Designing a minibinder against bacterial fructose-bisphosphate aldolase

This site on bacterial fructose-bisphosphate aldolase poses a problem of mixed chemistry. It is built mostly from loops, where exposed hydrophobic side chains lie among acidic and basic ones, so a binder must cover nonpolar surface while accommodating charges of both signs. The structures and binding effects described here are inferred by computation rather than observed.

The target sequence is: MTAVQTKESLPMTRTVSGHAHDANHDLHFPKRRLQHVFAKDGRALIVAMDGARNGPAKGLENPRQAVRNVVAGGADAILTTPGMAKATADQLRGRGLIIGLDAEDDTSDYGVEASLRFGADAVELKVFPGNPDDTKLADLRRLAARCDKWGMPLLGEPIPISFLDTSAHTLANIAQASRIAAEIGCDFLKVHYAGPVDAYATQVLGPLSIPLLCLGGPSKPDPRDALQLCFDAMQSGASGIVFGRNIVCAEDPARMCEALAEIIHGGATVDQAIKHLSTHH

The starting binder, a helical protein of 93 residues, is: DKWTDDQLAEHLAELRRLLDSGDPDVTPADVARFVIRGLYYSDKAGQDEIVAVLKEAGTPFARAVRKAFVKIVGEDEDIEVNLKYVKQLAALA

In silico complex, binder last:
């Protein structure tokens, strides 16, 4: 059992172009907790709020306010650290909670069990396929088995080589890294987008049987570029996005979430969505 | 809030102490995170000073700290560090 969606099971799971498609059938997730992450259309706006894991992070200076803003803006779930989750749990208002596991101890039975006891809906691990110093692919395999044991959804985040080696983030390497994570047993993926739309759809998404969401990378100076990335990801057939800095560092994180949600759930164009970011009402 | 000159001086002094301490409970990753915190709160001149201290240390422990720094920054997208420092420290790791 690998995918929460299949190409054949839902008319709206993969779209090459155009507007939001008809989600006229019940979605079936093998792990029911994914219903807390994905909306009824099978799509998700996930806000990454794990940026302060190794030190201070812009946009996360007031964790409780940051969570309130993205919830008010329509985020479907947040991805964060155990400590931030504890500090902000009462602000989630029933939205999905994904706990990022990023240390050897976090990939043990304890990490999955603690996340379940806290009320998480999924756990996440970053891995670095192709990096000779990467030890986390073995950890991902062990974590996948533990997640299956407990019925915990696993979000794999496979990054070719490292976040710093941007020359490695090619379509071919993204496709390979995504397929490795899927074969290990991840239930959904957080990966880079790389254009063009049709190539991503066929080379990265086409071979996969599980949902894939695109990450946002560094904060874009022009928020239109973040909306364009989201639009292109959705046009390729992605199940949503997992954006961090492009949301939490935005001038108005709630409005940024509203704009992104209109693209993801409402089929909006970038021109339609950008109107949410106006400082004038 | 960026650090004052006094706060930077305290940070640099503590960094030198940690690099020389020999304390088995102080790991290279702990010191690397201490450096990352200093880079966050410092302006460019302060960042140059912090990196210079780490570059100048010649012990096996200091090399392990530089290696830990490069690994942590490479595995955490949200750490904003000038790539010139990463390259300089990687070359000396």
């Amino acid at each position: 059992m690998t995918a929460v969606q299949t190409k054949e099971s839902l008319p709206m799971t993969r779209t090459v172009s155009g507007h939001a498609h008809d989600a006229n059938h019940d979605l079936h997730f093998p792990k029911r907790r994914l219903q807390h992450v994905f909306a009824k259309d099978g799509r998700a706006l996930i806000v990454a709020m794990d940026g302060a894991r190794n030190g201070p992070a812009k946009g996360l200076e007031n964790p409780r306010q940051a969570v309130r803003n993205v919830v008010a803006g329509g985020a479907d779930a947040i991805l964060t650290t155990p400590g931030m989750a504890k500090a902000t749990a009462d602000q989630l208002r029933g939205r999905g909670l994904i706990i990022g596991l990023d240390a050897e101890d976090d990939t043990s039975d304890y990490g999955v069990e603690a996340s379940l006891r806290f009320g998480a809906d999924a756990v996440e691990l970053k891995v670095f396929p192709g990096n000779p110093d990467d030890t986390k692919l073995a950890d991902l395999r062990r974590l996948a088995a533990r997640c299956d044991k407990w019925g915990m959804p696993l979000l794999g985040e496979p990054i070719p080589i490292s976040f710093l080696d941007t020359s490695a983030h090619t379509l071919a390497n993204i496709a390979q890294a995504s397929r490795i994570a899927a074969e290990i047993g991840c239930d959904f993926l957080k990966v880079h987008y790389a254009g063009p739309v049709d190539a991503y759809a066929t080379q990265v998404l086409g071979p996969l049987s599980i949902p894939l969401l695109c990450l946002g990378g560094p904060s874009k100076p022009d928020p239109r570029d973040a909306l364009q990335l989201c639009f292109d990801a959705m046009q390729s057939g992605a199940s949503g996005i997992v954006f961090g800095r492009n949301i939490v560092c935005a001038e108005d994180p709630a409005r940024m979430c509203e704009a992104l949600a209109e693209i993801i759930h409402g089929g909006a164009t970038v021109d339609q969505a950008i109107k949410h970011l106006s400082t004038h009402h | 809030d960026k650090w004052t000159d006094d706060q930077l001086a305290e940070h640099l002094a503590e960094l030198r102490r940690l690099l020389d301490s020999g304390d088995p409970d102080v790991t290279p990753a702990d010191v690397a995170r201490f450096v990352i915190r200093g880079l966050y709160y410092s302006d460019k001149a302060g960042q140059d000073e912090i990196v210079a201290v780490l570059k100048e240390a010649g012990t096996p422990f200091a090399r392990a700290v530089r290696k830990a720094f490069v690994k942590i920054v490479g595995e955490d997208e949200d750490i904003e560090v000038n790539l010139k420092y990463v390259k300089q420290l990687a070359a000396l790791a």

Each step mutates the best design so far. Mutations are always in the binder, and their contact partners are in the target.

Step 1 is Ile36Val + Glu80Asp + Leu83Trp. The original residues only graze target Asn54, Arg245 and Leu164, respectively. The combination is expected to hurt and is dropped. Val36 still grazes Asn54, but the other two lose steady contact. New interactions elsewhere, including a salt bridge from binder Asp76 to target Arg53, apparently do not compensate.

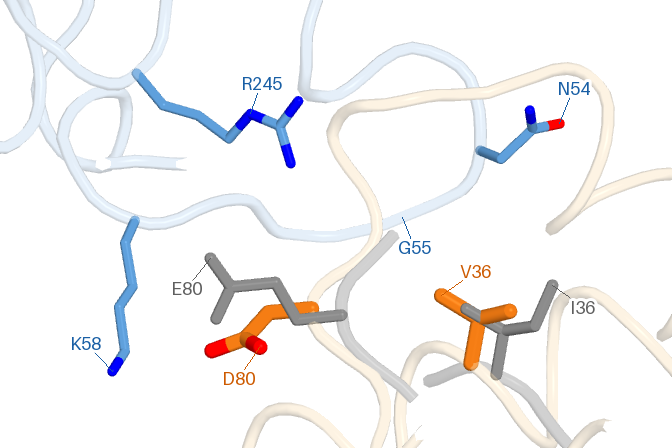
Ile36Val and Glu80Asp near target Asn54 and Arg245, with old side chains gray, new ones orange and target residues blue. The close-ups each come from a single predicted structure, whose polar contacts are dashed; the text goes by what most predictions agree on, which may be fewer bonds.

Step 2 makes Tyr40Phe + Glu56Asn. Tyr40, in helix 2, rests on target Pro56 and Ala57, while binder Glu56 has no lasting partner. The modelled interface improves, and both mutations are kept. Phe40 holds the same contacts and Asn56 makes none. A ring without a hydroxyl may better suit this nonpolar patch, though neither mutation is tested alone.

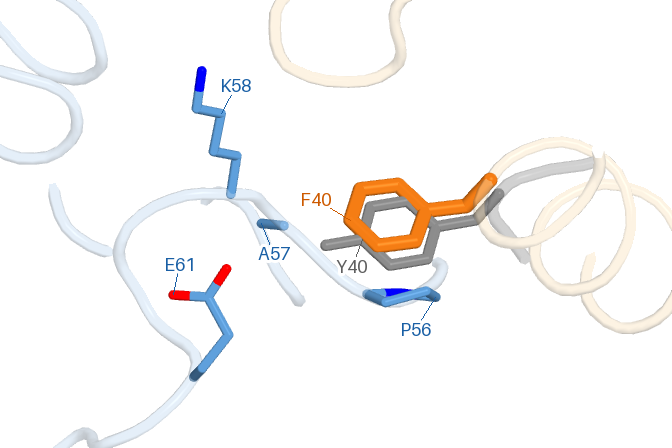
Tyr40Phe beside target Pro56, Ala57 and Lys58.

Step 3 combines Phe40Glu + Val73Leu + Glu77Ile. Phe40 covers target Pro56 and Ala57, Val73 in helix 4 meets Leu164, and the loop residue Glu77 lies against Phe163 and forms a salt bridge with Arg245. The variant is far inferior by the score and cannot be placed reliably on the target. Charging a nonpolar contact and removing a salt bridge are both plausible causes.

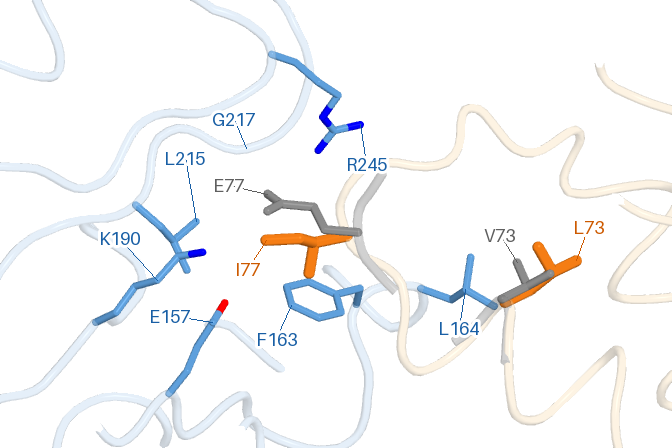
Glu77Ile and Val73Leu, overlaid on the earlier pose, near target Phe163, Leu164 and Arg245.

Step 4, Phe40Trp, enlarges the ring over target Pro56 and Ala57. The modelled interface deteriorates sharply. Trp40 retains only Pro56, and binder Arg33 loses its packing against Asn54. The indole is probably too bulky to let helix 2 settle as before.

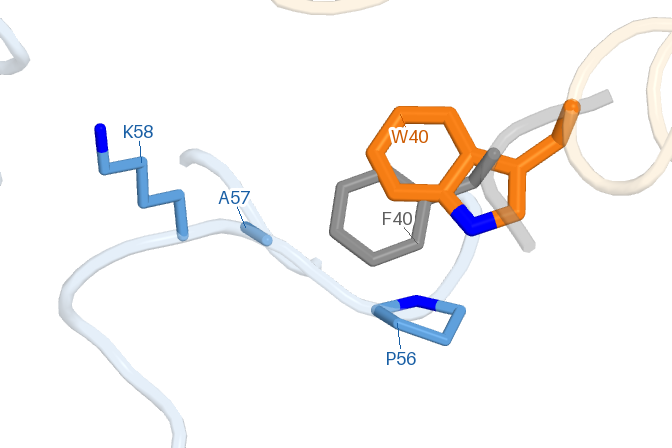
Phe40Trp with target Pro56, Ala57 and Lys58.

Step 5 is Arg33Leu + Glu77Arg. Arg33, in helix 2, hydrogen-bonds to target Asn54, and Glu77 pairs with Arg245. This change is expected to hurt greatly, and no dependable binding geometry emerges. Leucine cannot supply that hydrogen bond, and arginine would face a like charge, so either could be responsible.

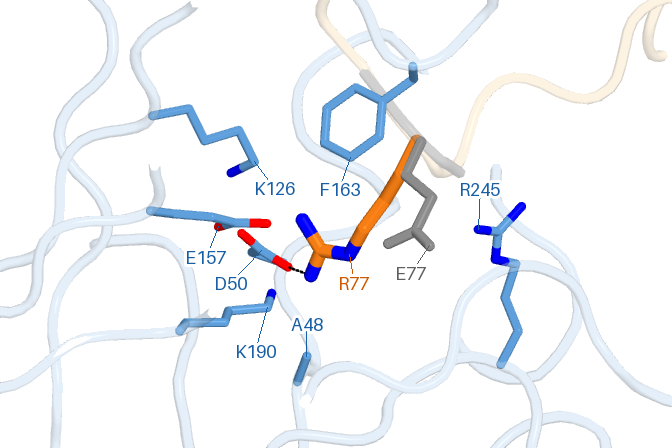
Glu77Arg among target Asp50, Glu157, Lys190 and Arg245.

Step 6, Ile36Ala, trims a helix 2 side chain that just reaches target Asn54. The result is inferior by the score. Alanine keeps the same faint contact, so the contacts offer no explanation, although lost bulk might loosen local packing.

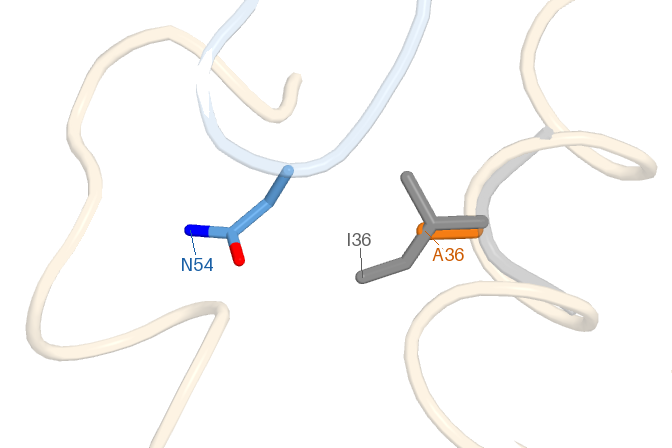
Ile36Ala next to target Asn54.

Step 7 introduces Ile36Phe + Ile72Ser + Val73Tyr. Ile36 brushes target Asn54, Ile72 in helix 4 presses against it, and Val73 touches Leu164. The modelled interface deteriorates severely, leaving the binder's placement uncertain. Serine may remove useful packing, or the new rings may crowd the site.

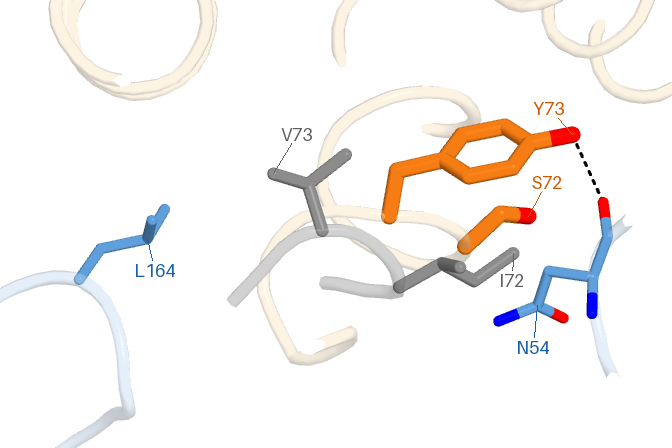
Val73Tyr and Ile72Ser with target Asn54 and Leu164.

Step 8 tests Ile36Val + Glu75Leu + Asp78Ala. Ile36 skims target Asn54. Glu75, in helix 4, lies on Phe128 and pairs with Lys136, while the loop residue Asp78 touches Gly51 and pairs with Arg245. By the score this variant is far inferior, and it has no trustworthy pose. Losing both salt bridges at once is a likely reason.

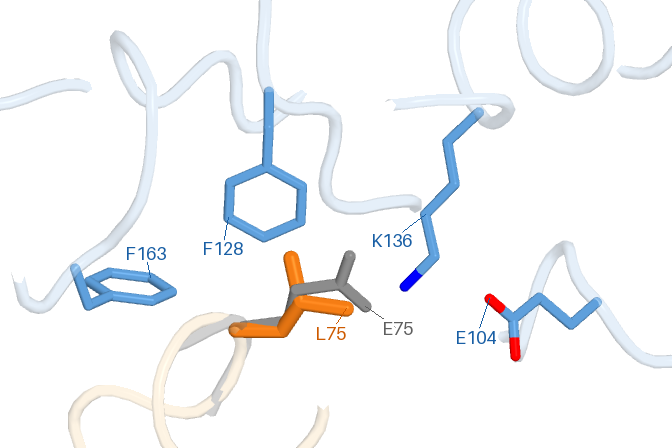
Glu75Leu, overlaid on the earlier pose, near target Phe128 and Lys136.

Step 9 is Gly74Ala, at a helix 4 position whose backbone hydrogen-bonds to the backbone of target Phe163. The mutation is expected to help and is carried forward. Ala74 preserves the bond and sets its methyl group against Leu164. The gain probably comes from this added packing, perhaps aided by alanine's greater preference for helices.

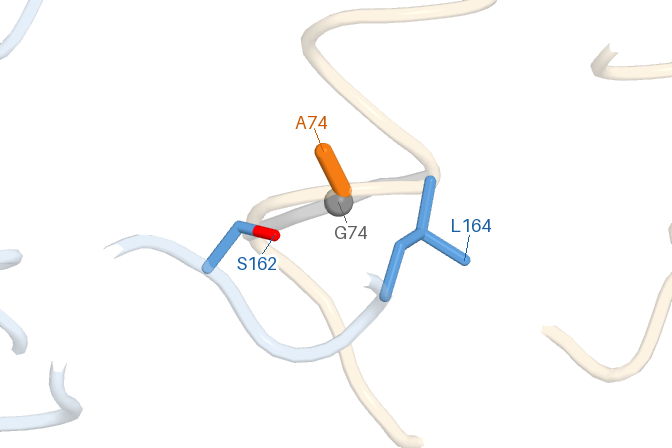
Gly74Ala beside target Ser162 and Leu164.

Step 10 makes Phe40Ile + Glu77Asn. In the best design so far, Phe40 spans target Pro56, Ala57 and Lys58, and Glu77 engages Phe163 and Arg245. The modelled interface deteriorates greatly. Ile40 contacts Asn54 instead, and Asn77 keeps hydrogen bonds to Arg245 without the salt bridge. Binder Arg37, Ile72 and Glu75 also lose interactions, suggesting that the whole binder shifts.

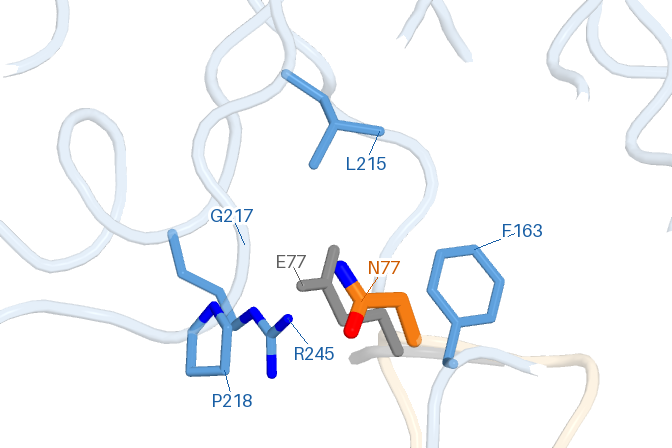
Glu77Asn near target Phe163, Gly217 and Arg245.

Step 11 is Val73Trp + Ala74Glu + Glu77Asn. Val73 and Ala74 share target Leu164, and Glu77 pairs with Arg245. The set is expected to hurt. Trp73 and Glu74 still reach Leu164, Glu74 adds Ser162, and binder Asp76 gains a salt bridge to Arg53, but Asn77 again offers Arg245 only hydrogen bonds. The lost charge pair may outweigh the extra contacts.

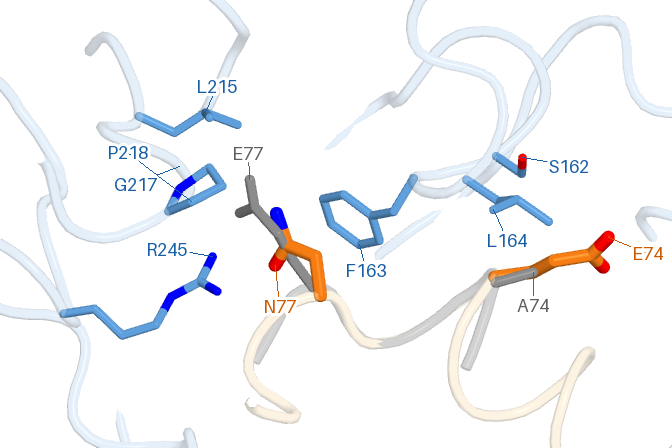
Glu77Asn and Ala74Glu with target Ser162, Leu164 and Arg245.

Step 12 brings Glu75Ala + Asp76Lys + Leu83Arg. Glu75 pairs with target Lys136, Asp76 hydrogen-bonds to Asn54, and Leu83 in helix 5 grazes Leu164. The outcome is far inferior by the score, with no convincing placement. Removing two acids and adding two bases probably spoils the match to the target's nearby positive charges.

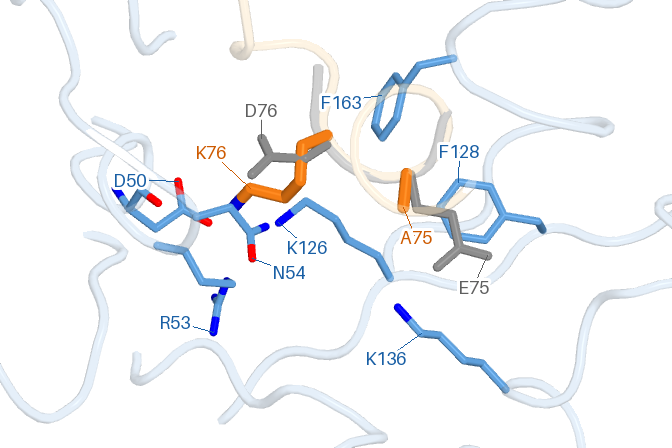
Asp76Lys and Glu75Ala, overlaid on the earlier pose, near target Arg53, Asn54 and Lys136.

Step 13 is Asp25Leu + Asp78Asn + Gln88Glu. Of these residues only Asp78 has steady contacts, touching target Gly51 and pairing with Arg245 while close to the like charge of Asp50. The modelled interface improves, and all three mutations stay. Asn78 keeps Gly51 but gives up the salt bridge, and binder Phe40 slips off Ala57. Relief of repulsion from Asp50 may repay these losses, though the other two mutations could contribute.

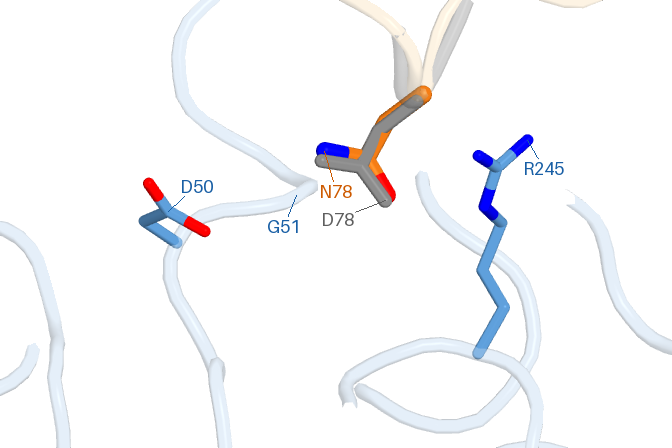
Asp78Asn beside target Asp50, Gly51 and Arg245.

Step 14 combines Ile36Tyr + Ile79Val + Leu83Glu. Ile36 lightly touches target Asn54, the loop residue Ile79 sits against it, and Leu83 brushes Leu164. The variant is superior by the score and is adopted. Tyr36 lies along Asn54, Gly55 and Pro56 and hydrogen-bonds to the Pro56 backbone. Val79 and Glu83 recede from the target, while binder Phe40 regains Ala57 and Lys58 and binder Val86 meets Leu164. Tyrosine's reach and hydrogen bond are the likeliest explanation, but its effect is not isolated.

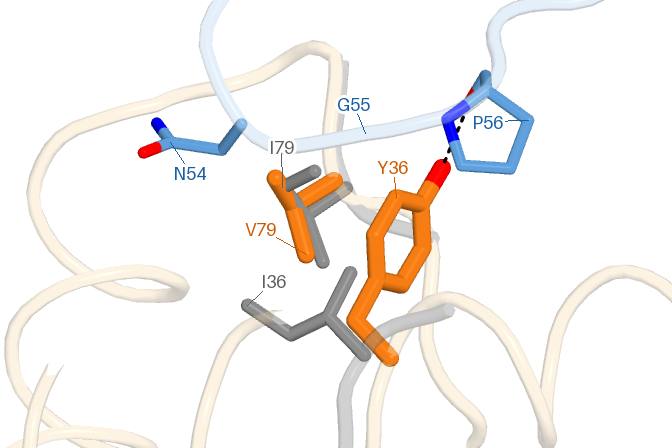
Ile36Tyr and Ile79Val with target Asn54, Gly55 and Pro56.

Step 15 tests Arg33Gly + Tyr41Phe. Arg33 packs against and hydrogen-bonds to target Asn54, and Tyr41, also in helix 2, rests on Pro56. The modelled interface deteriorates. Phe41 keeps its contact, but Gly33 scarcely reaches Asn54 and binder Phe40 loses Lys58. Glycine is the stronger suspect, since it removes a hydrogen bond and can destabilize a helix.

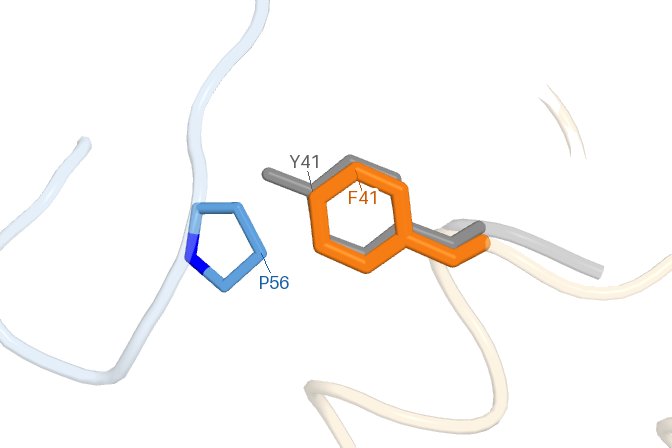
Tyr41Phe next to target Pro56.

Step 16, Arg37Gln, changes another helix 2 residue lying on target Pro56. The result is about level by the score, so arginine stays. Glutamine makes the same contact, which suggests that packing here matters more than charge.

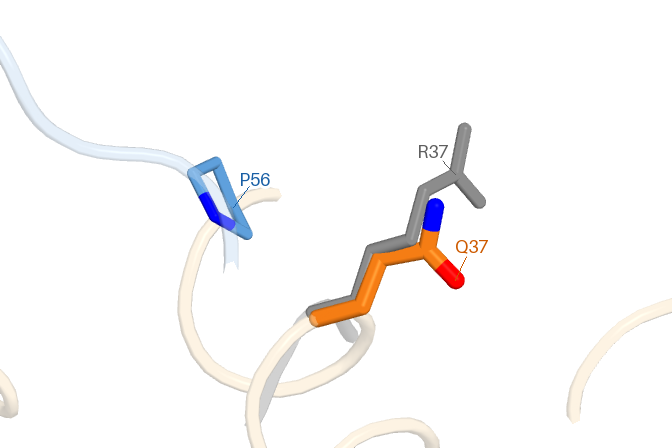
Arg37Gln beside target Pro56.

The best design overall comes from step 14 and carries Asp25Leu + Ile36Tyr + Tyr40Phe + Glu56Asn + Gly74Ala + Asp78Asn + Ile79Val + Leu83Glu + Gln88Glu. It is far superior to the start by the score, and its interface is predicted with confidence.

Its sequence is: DKWTDDQLAEHLAELRRLLDSGDPLVTPADVARFVYRGLFYSDKAGQDEIVAVLKNAGTPFARAVRKAFVKIVAEDENVEVNEKYVKELAALA

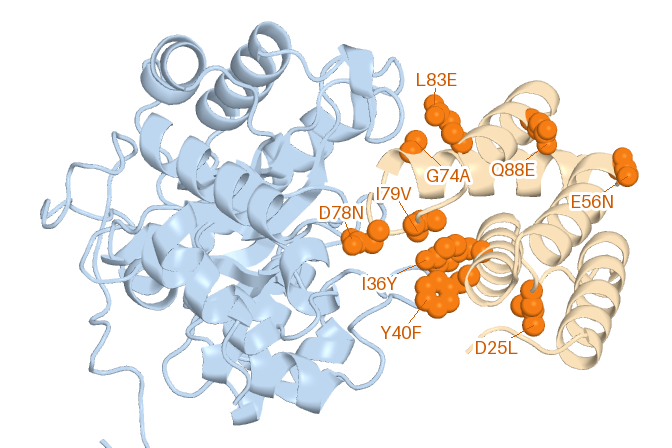
The final complex, with the target pale blue, the binder pale orange and side chains that differ from the start as orange spheres.

Against this target, the predictions favor a helix that covers the loop from Asn54 to Lys58. On the binder, that means tyrosine at 36 for packing and a hydrogen bond to the target backbone, phenylalanine at 40, and Arg33, Ile72 and Asp76 around target Asn54. Binder positions 37 and 41 add packing on target Pro56, with arginine or glutamine acceptable at 37. At target Phe163 and Leu164, the predictions favor the compact, nonpolar Val73 and Ala74, with a backbone hydrogen bond from the latter.

The predictions also favor selectively placed acids: binder Glu75 facing target Lys136, and binder Glu77 and Glu80 facing target Arg245, but neutral asparagine at 78, near target Asp50. They argue against tryptophan at 40 and a smaller side chain at 36. Less certainly, because the mutations come in groups, they argue against losing the ring at 40, replacing Arg33, or removing or reversing the negative charges at 75 to 77.